# Antibody Fv designs against an archaeal nascent polypeptide-associated complex protein

Target, archaeal nascent polypeptide-associated complex protein: MMPAGIDPKQMAKLMKQMGINTNEINASEVIINTEDKRIIIEDPHVVEISVQGQKSYQISGRVREEEKLFSEEDVKMVMEQANCSREEAVKALKETKGDIAEAIMKLQK

Starting Fv, with heavy chain (HC) and light chain (LC) each numbered sequentially: VH: EVQLQESGPGLAKPSQTLSLTCSVTGSSITLAYWNWIRKFPGNKLEYMGYIKPSGSTSYNPSLKSQISITRDTSKNHYYLQLNSVTTEDTATYYCARSWRLIRRFDVWGTGTTVTVSS VL: DIVLTQSPASLPVSLGQRATISCRASKSVDSSGREYMHWYQQKPGQPPKPLIYLASNLHSGVPARFSGSGSGTDFTLNIHPVEEEDAATYYCQHTRHTPYTFGGGTKLEIK

Predicted complex (target, then binder):
């Protein structure tokens, strides 16, 4: 929080004295992968904030969400259980909308 | 083909520990979620818990103080232990496979009946 | 815990007619555009068999006379036309979050 009326040079000095460093990260997008969806922040403004060596990130931008049907872990499980290629597993998972049991059954006929 | 088969004592006495085994063929127990479900007299089904690929477990809170699910990966078996049983634990016990995310039970064992009686 | 209430508990039906089984959840079982409600058929001396997953998808090998519908808290299993082999107990079950729970069952009987 920057108080109004403080000149930028004094603010930077105060932040440095408190051990706060900022670093702007030039990114085209930020992706947050959750268990059931991807959160995508487009054209993000990303600031890395370091406080006494501990880092945090402030992120803003246009947010959209995509439903996550299956993960790479799911692909591996299908490959191992059905003894199939990665391409076959991905195709089956897409066709079953992420249902691992039906993907395996489809691959084993 | 995936086959699951439960085995257990058939009869137990109150206060004993109930131990059941699920023997699995056609699927690695390190690969999927492995569940226990029981069916009471009167046809009510109760979910008991699972062991997942990492070996971590999750239990129905109603059973938390009694239940333990373990596995032996070299035998491809997993186990149910239920401590301090009462006559209310009389049921048919099923093992069942599920997968991440959707978690429905796609393969079931044939079931083993345990009667808890003095 | 999400409580599932099935109705009716007993359902006598004539061959060729429609059987309709209701399952009501105490809380929504929807998440991310999916309905985490499933249906099983159980005949005496057998384990439950999967019928329908995610409310409306037929499990492989299940006849098309079975169908499922619903969302949120209200779900329905339909069997039309009812055949002799459909005499069984039917259970709904959710997997929205643990503990997973089952409905009390509906016993379908052929008149």
């Amino acid at each position: 929080m920057m108080p109004a009326g403080i000149d930028p040079k004094q603010m930077a000095k105060l932040m440095k004295q408190m051990g706060i460093n900022t670093n702007e990260i030039n990114a085209s997008e930020v992706i947050i992968n959750t268990e059931d969806k991807r959160i995508i922040i487009e054209d993000p403004h990303v600031v890395e904030i370091s406080v006494q060596g501990q880092k945090s990130y402030q992120i803003s931008g246009r947010v959209r969400e995509e439903e996550k049907l299956f993960s790479e872990e799911d692909v591996k499980m299908v490959m191992e259980q059905a003894n199939c290629s990665r391409e076959e597993a991905v195709k089956a998972l897409k066709e079953t909308k992420g249902d691992i049991a039906e993907a395996i059954m489809k691959l084993q006929k | 083909e995936v086959q699951l088969q439960e085995s257990g004592p058939g009869l137990a006495k109150p206060s004993q520990t109930l131990s059941l085994t699920c023997s699995v063929t056609g699927s690695s127990i390190t690969l999927a979620y492995w569940n226990w479900i029981r069916k009471f007299p009167g046809n009510k089904l109760e979910y008991m818990g699972y062991i997942k690929p990492s070996g971590s477990t999750s239990y129905n809170p109603s059973l938390k103080s009694q239940i333990s699910i373990t596995r032996d990966t070299s035998k491809n078996h997993y186990y149910l232990q239920l401590n301090s049983v009462t006559t209310e634990d009389t049921a048919t016990y099923y093992c069942a496979r599920s997968w991440r995310l959707i978690r429905r039970f796609d393969v079931w064992g044939t079931g083993t009946t345990v009667t808890v009686s003095s | 815990d999400i409580v599932l209430t099935q109705s009716p508990a007993s359902l006598p039906v004539s061959l060729g007619q429609r059987a309709t089984i209701s399952c009501r959840a105490s809380k929504s079982v929807d998440s991310s555009g999916r309905e985490y409600m499933h249906w099983y058929q159980q005949k005496p001396g057998q384990p439950p068999k999967p019928l329908i997953y995610l409310a409306s998808n037929l499990h492989s090998g299940v006849p098309a006379r079975f169908s499922g519908s619903g969302s949120g808290t209200d779900f329905t299993l339909n069997i039309h036309p009812v055949e002799e082999e459909d005499a069984a107990t039917y259970y709904c079950q959710h997997t929205r979050h643990t503990p997973y729970t089952f409905g009390g069952g509906t016993k379908l009987e052929i008149k």

All structures and binding outcomes here are computed predictions, with no affinity measurements behind them.

## CDR-H3 and the surrounding loops

The starting design is the first template, the running best against which a mutant is compared. On it, HC S27->D + HC I102->V + HC R104->Y + LC R34->F is computed to be unfavorable. In the template, HC S27 hydrogen-bonds to target Q81, HC I102 rests on target D99, HC R104 forms salt bridges with target D99 and E102, and LC R34 hydrogen-bonds to the target K97 backbone. The mutant cannot be placed reliably, plausibly because losing both arginines suits this acidic surface poorly.

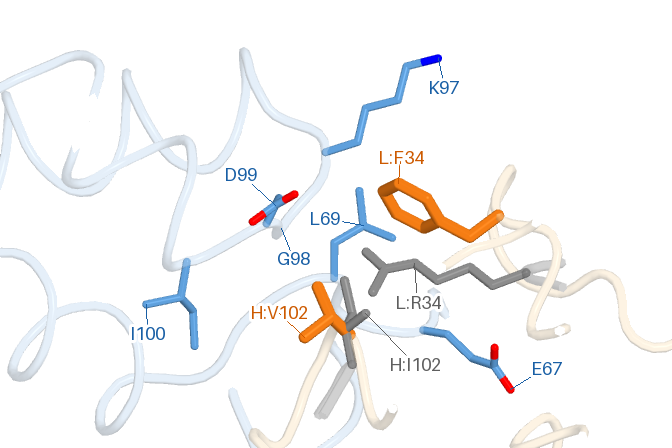
LC R34->F and HC I102->V with target K97, G98 and D99; old side chains are gray, new ones orange and target residues blue. Throughout, dashed lines are the polar contacts of just the one model drawn; the discussion ignores those that don't recur across predictions.

With HC S58->Y + LC Y36->G, the modelled interaction gets stronger. Neither position holds a steady target contact before or after, so the effect seems indirect. HC L101, in CDR-H3, gains packing against target F70, D74 and G98, while CDR-H1 gives up its hydrogen bonds to target Q81 and its contact with target E80. Both edits enter the template.

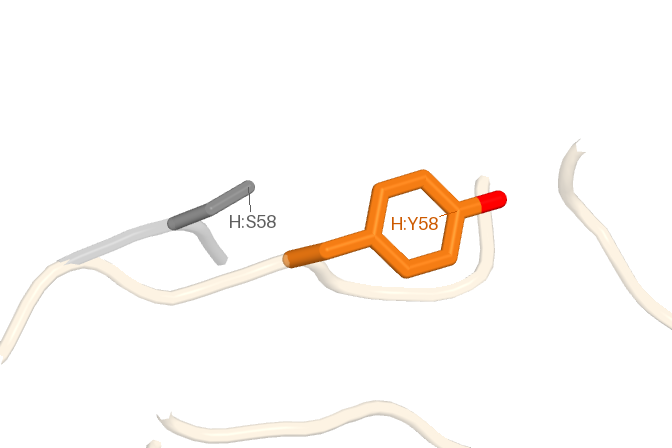
HC S58->Y, with no target residue near enough to draw.

HC R104->N + HC D106->E + LC R34->L + LC Y53->F is expected to hurt greatly, and no dependable pose emerges. The template has HC D106 against target A101 and the framework residue LC Y53 against target D99 and E102. The latter two edits to these side chains are conservative, but both arginines again turn neutral, which may matter more.

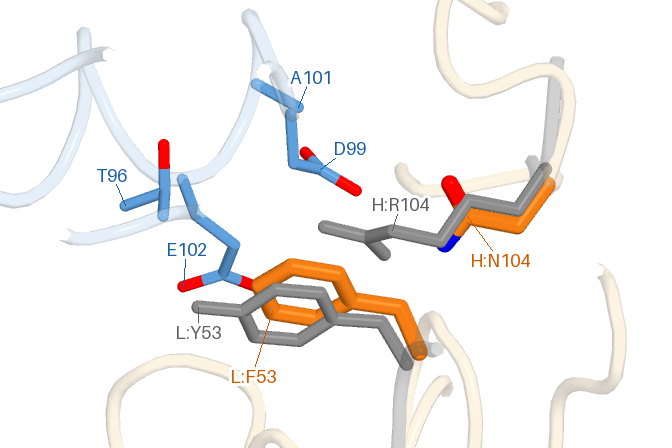
LC Y53->F and HC R104->N, laid onto the template's pose, with target T96, D99, A101 and E102.

Predicted affinity is lower for LC R34->I + LC S60->H. LC I34 loses the arginine's bond to the target K97 backbone. In CDR-L2, LC H60 keeps the backbone hydrogen bond to target E102 and the packing on target M105, but lacks the serine's side-chain bond to E102. The pose shifts, restoring the earlier CDR-H1 contacts and pulling HC L101 away from target F70, D74 and G98.

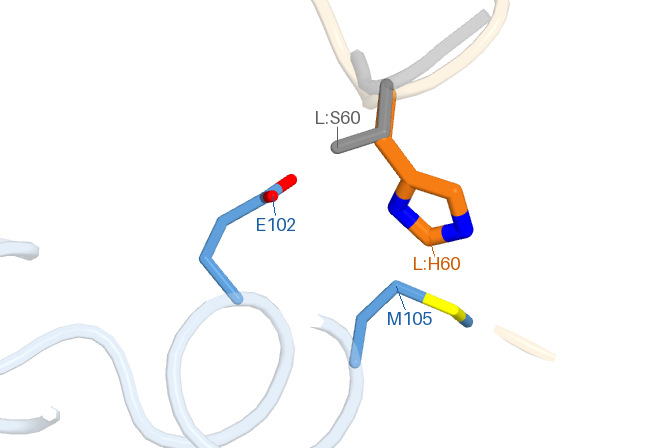
LC S60->H with target E102 and M105, the old binder laid onto the new pose.

HC W99->Y + HC L101->Y + HC I102->F + LC R34->K is computed to be highly unfavorable. In the template, HC W99 covers a largely nonpolar helical patch of target M77, Q81, I100, A101 and I104, with HC L101 and HC I102 packed nearby. The mutant has no trustworthy pose. A smaller ring at HC 99 and bulkier neighbors may spoil the fit, and lysine may not reproduce the bonding of LC R34.

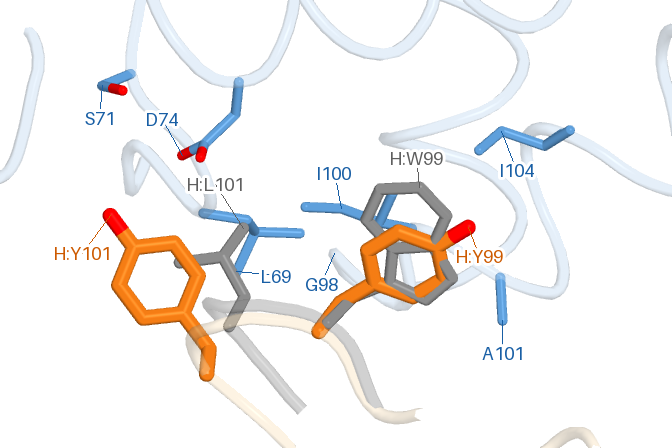
HC L101->Y and HC W99->Y, laid onto the template's pose, with target D74, G98, I100, A101 and I104.

The modelled interaction also gets much weaker with HC L101->V + HC I102->L + LC Y53->S, and the binding mode becomes uncertain. Valine has less reach than the leucine lying against target F70, D74, G98 and I100. HC L102 changes the branching next to target D99, and LC S53 removes the ring over target D99 and E102. Shape probably matters here as well as hydrophobicity.

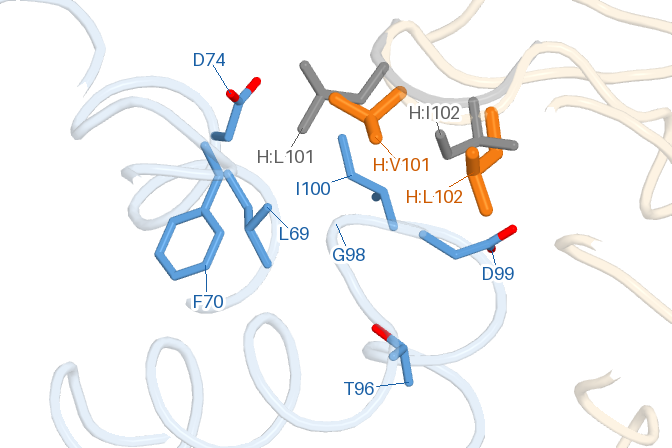
HC L101->V and HC I102->L, laid onto the template's pose, with target F70, D74, G98, D99 and I100.

## CDR-L2 and the heavy-chain loops

On its own, LC L58->F is expected to hurt. Leucine and phenylalanine at this CDR-L2 position both only graze target E102, so the contacts do not explain the result.

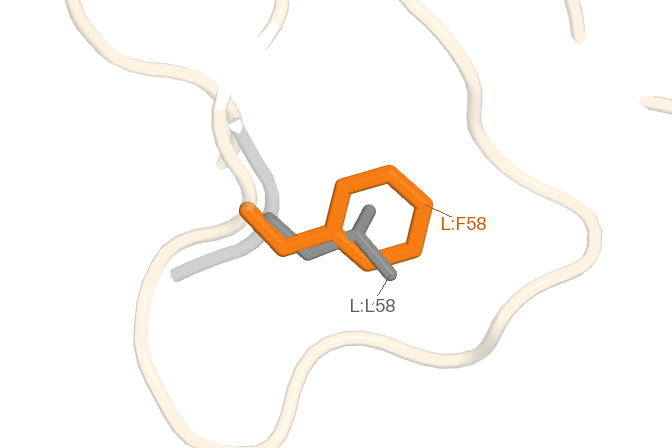
LC L58->F, with no target residue within drawing range.

Predicted affinity is far lower with HC K52->R + HC I102->E, which yields no reliable complex. HC K52, in CDR-H2, has no steady target contact, whereas HC I102 lies against target D99. A glutamate there would face another carboxylate, making repulsion a reasonable suspect, although the edit is not tested alone.

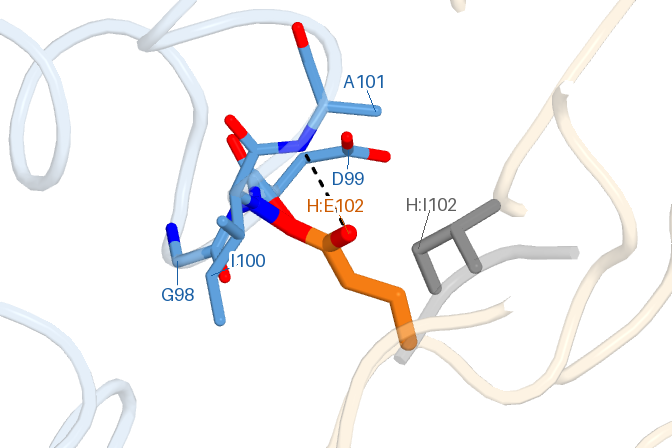
HC I102->E with target G98, D99, I100 and A101.

HC R100->D + HC L101->V + LC N57->Y is computed to be strongly unfavorable, and its placement is unresolved. The first edit reverses the charge that pairs with target D74, and the second shortens the leucine beside target F70. LC N57 only brushes target K97, so the CDR-H3 edits seem the likelier causes.

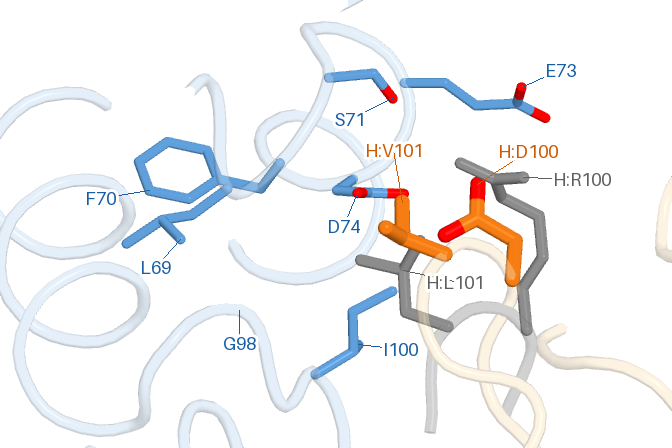
HC L101->V and HC R100->D with target F70, E73, D74 and I100.

## CDR-L1, CDR-H1 and CDR-H3

For LC G33->V, predicted affinity is higher. The glycine makes no steady contact, while valine packs against target E67 and L69, where a strand runs into a loop. A small branched side chain apparently fills unused space beside the target leucine. HC R100 also gains a hydrogen bond to target S71, and HC L101 loses its contact with target I100. This mutant becomes the template.

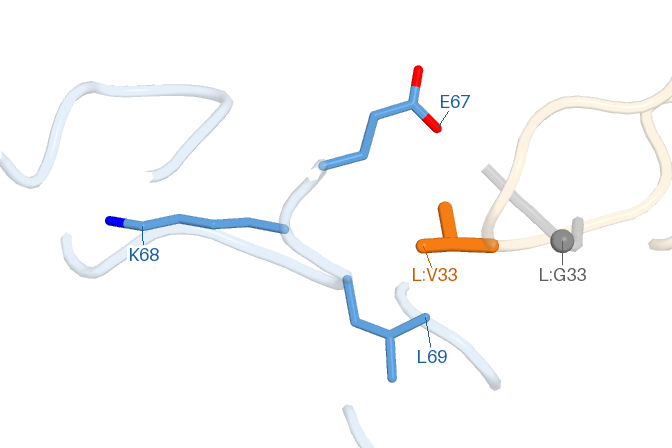
LC G33->V with target E67, K68 and L69, the old binder laid onto the new pose.

HC R100->K + HC I102->N + HC R104->D + LC S32->R makes the modelled interaction much weaker, with no credible pose. In the template, HC R100 bonds to target S71 and D74, HC I102 packs against target G98 and D99, and LC S32 hydrogen-bonds to target E67. HC D104 would put a negative charge where arginine pairs with target D99 and E102, a likely liability, though any of the edits could contribute.

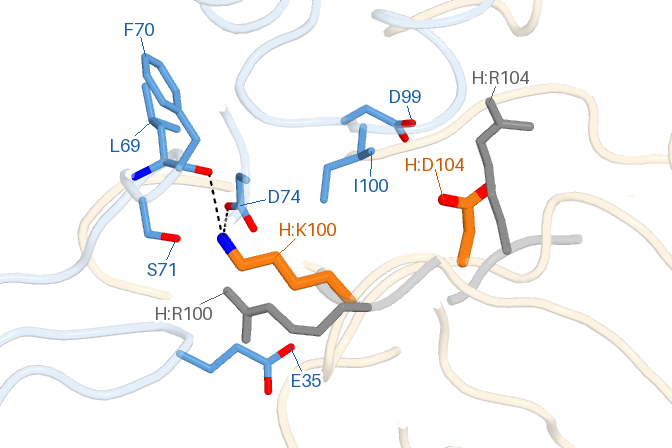
HC R100->K and HC R104->D with target S71, D74 and D99.

HC L31->F + HC S56->G + LC S31->T + LC G36->R is expected to help. HC F31 packs against target M77 and Q81, which the leucine only skims, while HC 56 stays out of steady contact. LC T31 turns a marginal contact with target E67 into packing and a hydrogen bond, and LC R36 adds a salt bridge to that glutamate. LC R34 now also pairs with E67 and bonds to the target K68 backbone, while LC S32 loses a hydrogen bond to E67. Surrounding the carboxylate with donors and positive charge plausibly contributes, but no edit is isolated. All join the template.

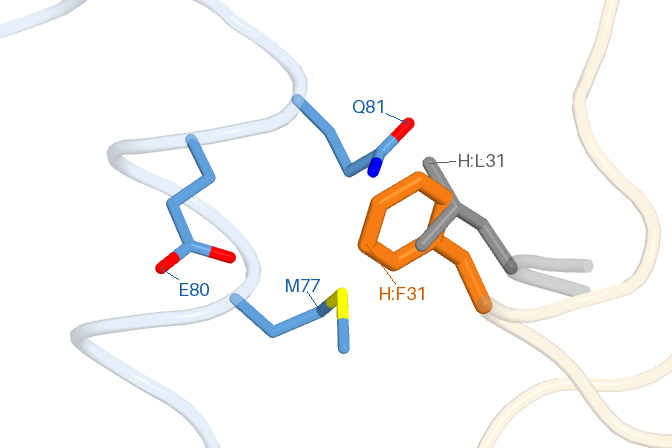
HC L31->F with target M77, E80 and Q81.

The combination HC F31->P + HC F105->I + LC D30->S is computed to be favorable. Proline keeps the packing against target M77 and Q81, so that site does not appear to need an aromatic ring. HC 105 and LC 30 have no steady target contact in either form, and HC R100 trades its bond to target S71 for packing on target I100. A stiffer CDR-H1 or less negative charge might contribute, but the contacts leave the cause open. These edits are carried forward.

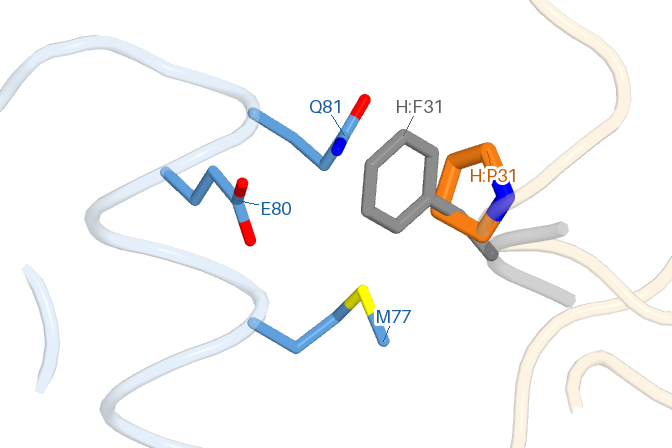
HC F31->P with target M77, E80 and Q81.

The modelled interaction gets weaker with HC P31->F + HC R100->K + LC R36->Y. This time HC F31 scarcely reaches target M77 and Q81, so its packing seems to depend on context. HC K100 retains the arginine's salt bridges to target E73 and D74 and its contact with target I100, but no longer packs against E73. LC Y36 offers target E67 a hydrogen bond in place of a salt bridge, and HC L101 loses target D74. The cost may be spread over these changes.

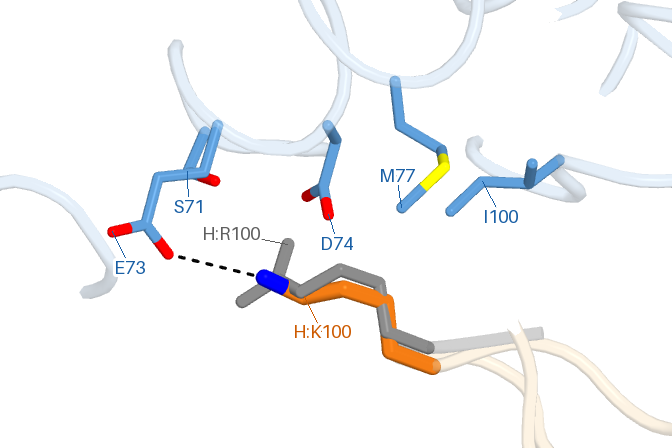
HC R100->K with target E73, D74 and I100.

## Contacts with the target's acidic patches

HC R104->Y + HC D106->I + LC R34->N + LC H59->S is expected to hurt severely and leaves the pose undetermined. In the template, LC R34 links target E67 with the backbone of target K68, L69 and K97, a span that asparagine is probably too short to cover. LC H59 hydrogen-bonds to target E102 and packs against it and target M105. The mutant also replaces the cation at HC 104 and the aspartate beside target A101.

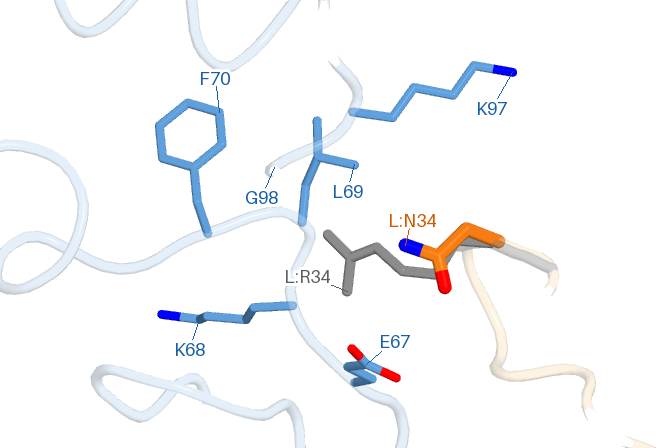
LC R34->N, laid onto the template's pose, with target E67, K68, L69 and K97.

With HC R104->T + LC Y53->N + LC L54->W, predicted affinity is much lower and no convincing pose is found. Threonine cannot form the salt bridges to target D99 and E102, and asparagine offers less surface than the tyrosine lying across target T96, D99 and E102. Tryptophan may also crowd target K97, against which LC L54 packs.

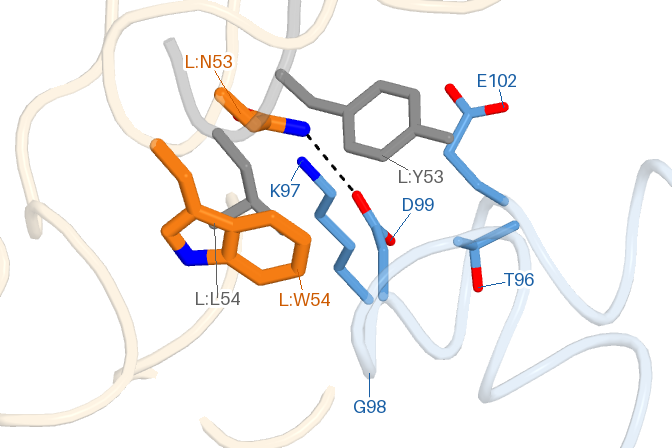
LC L54->W and LC Y53->N with target T96, K97, D99 and E102.

The single edit HC R100->Y is computed to be very unfavorable. Arginine forms salt bridges with target E73 and D74 and packs against target I100, whereas tyrosine makes only glancing contact with target D36, D74 and I100. HC L101 loses target D74 and LC V33 loses target L69, although LC S32 gains a bond to the target E67 backbone. Since lysine keeps the salt bridges and tyrosine does not, this site appears to call for a long, positively charged side chain.

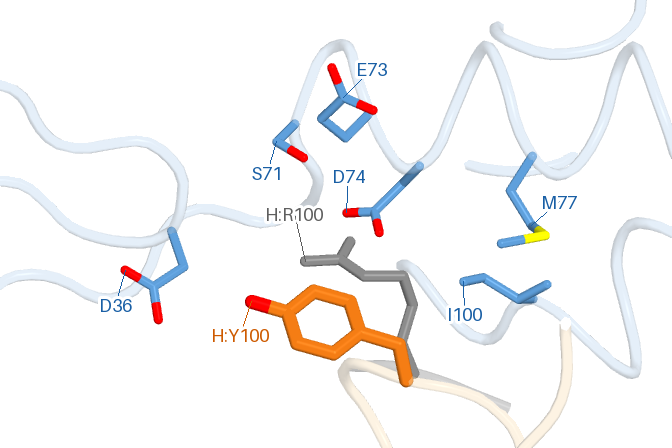
HC R100->Y with target D36, E73, D74 and I100.

## The whole interface

The best design carries HC L31->P + HC S56->G + HC S58->Y + HC F105->I + LC D30->S + LC S31->T + LC G33->V + LC Y36->R. Its predicted affinity is far higher than that of the starting Fv, and its interface is modelled with confidence.

Best design: VH: EVQLQESGPGLAKPSQTLSLTCSVTGSSITPAYWNWIRKFPGNKLEYMGYIKPSGGTYYNPSLKSQISITRDTSKNHYYLQLNSVTTEDTATYYCARSWRLIRRIDVWGTGTTVTVSS VL: DIVLTQSPASLPVSLGQRATISCRASKSVSTSVRERMHWYQQKPGQPPKPLIYLASNLHSGVPARFSGSGSGTDFTLNIHPVEEEDAATYYCQHTRHTPYTFGGGTKLEIK

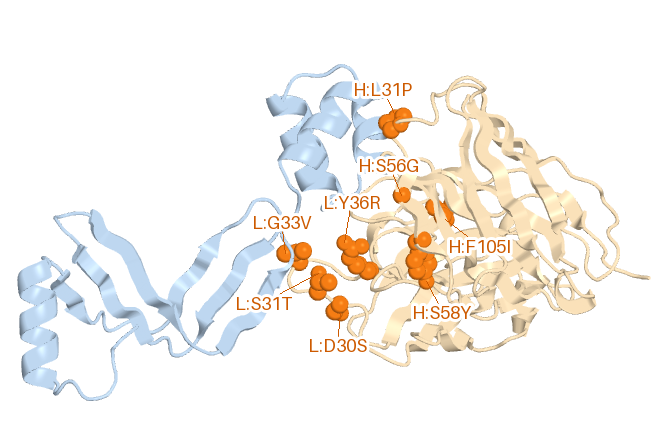
The whole complex, with the target pale blue, the binder pale orange and side chains that differ from the start as orange spheres.

The predictions favor positive charge facing the target's acidic patches: HC R100 at target E73 and D74, HC R104 at target D99 and E102, and LC R34 and LC R36 at target E67. LC R34 also bonds to the target's loop backbone. Only HC R100 is tested alone, so support for the other arginines comes from contacts and combined edits.

Between the charges, the models favor closely fitted nonpolar side chains. HC W99 covers target M77, I100, A101 and I104, while HC L101 and HC I102 sit against target F70, G98 and D99. Proline serves at HC 31 beside target M77 and Q81, and LC V33, against target E67 and L69, is the one gain traced to a single edit. LC Y53 supplies a ring over target D99 and E102, and hydrogen bonds come from LC T31 to target E67 and from LC H59 and LC S60 to target E102.

The predictions argue against removing the interface arginines, placing acidic residues at HC 100, 102 or 104, reshaping HC 99, 101 and 102, or putting phenylalanine at LC 58. They favor keeping the contacting residues of CDR-H3 and extending the interface from CDR-L1 toward target E67 and L69.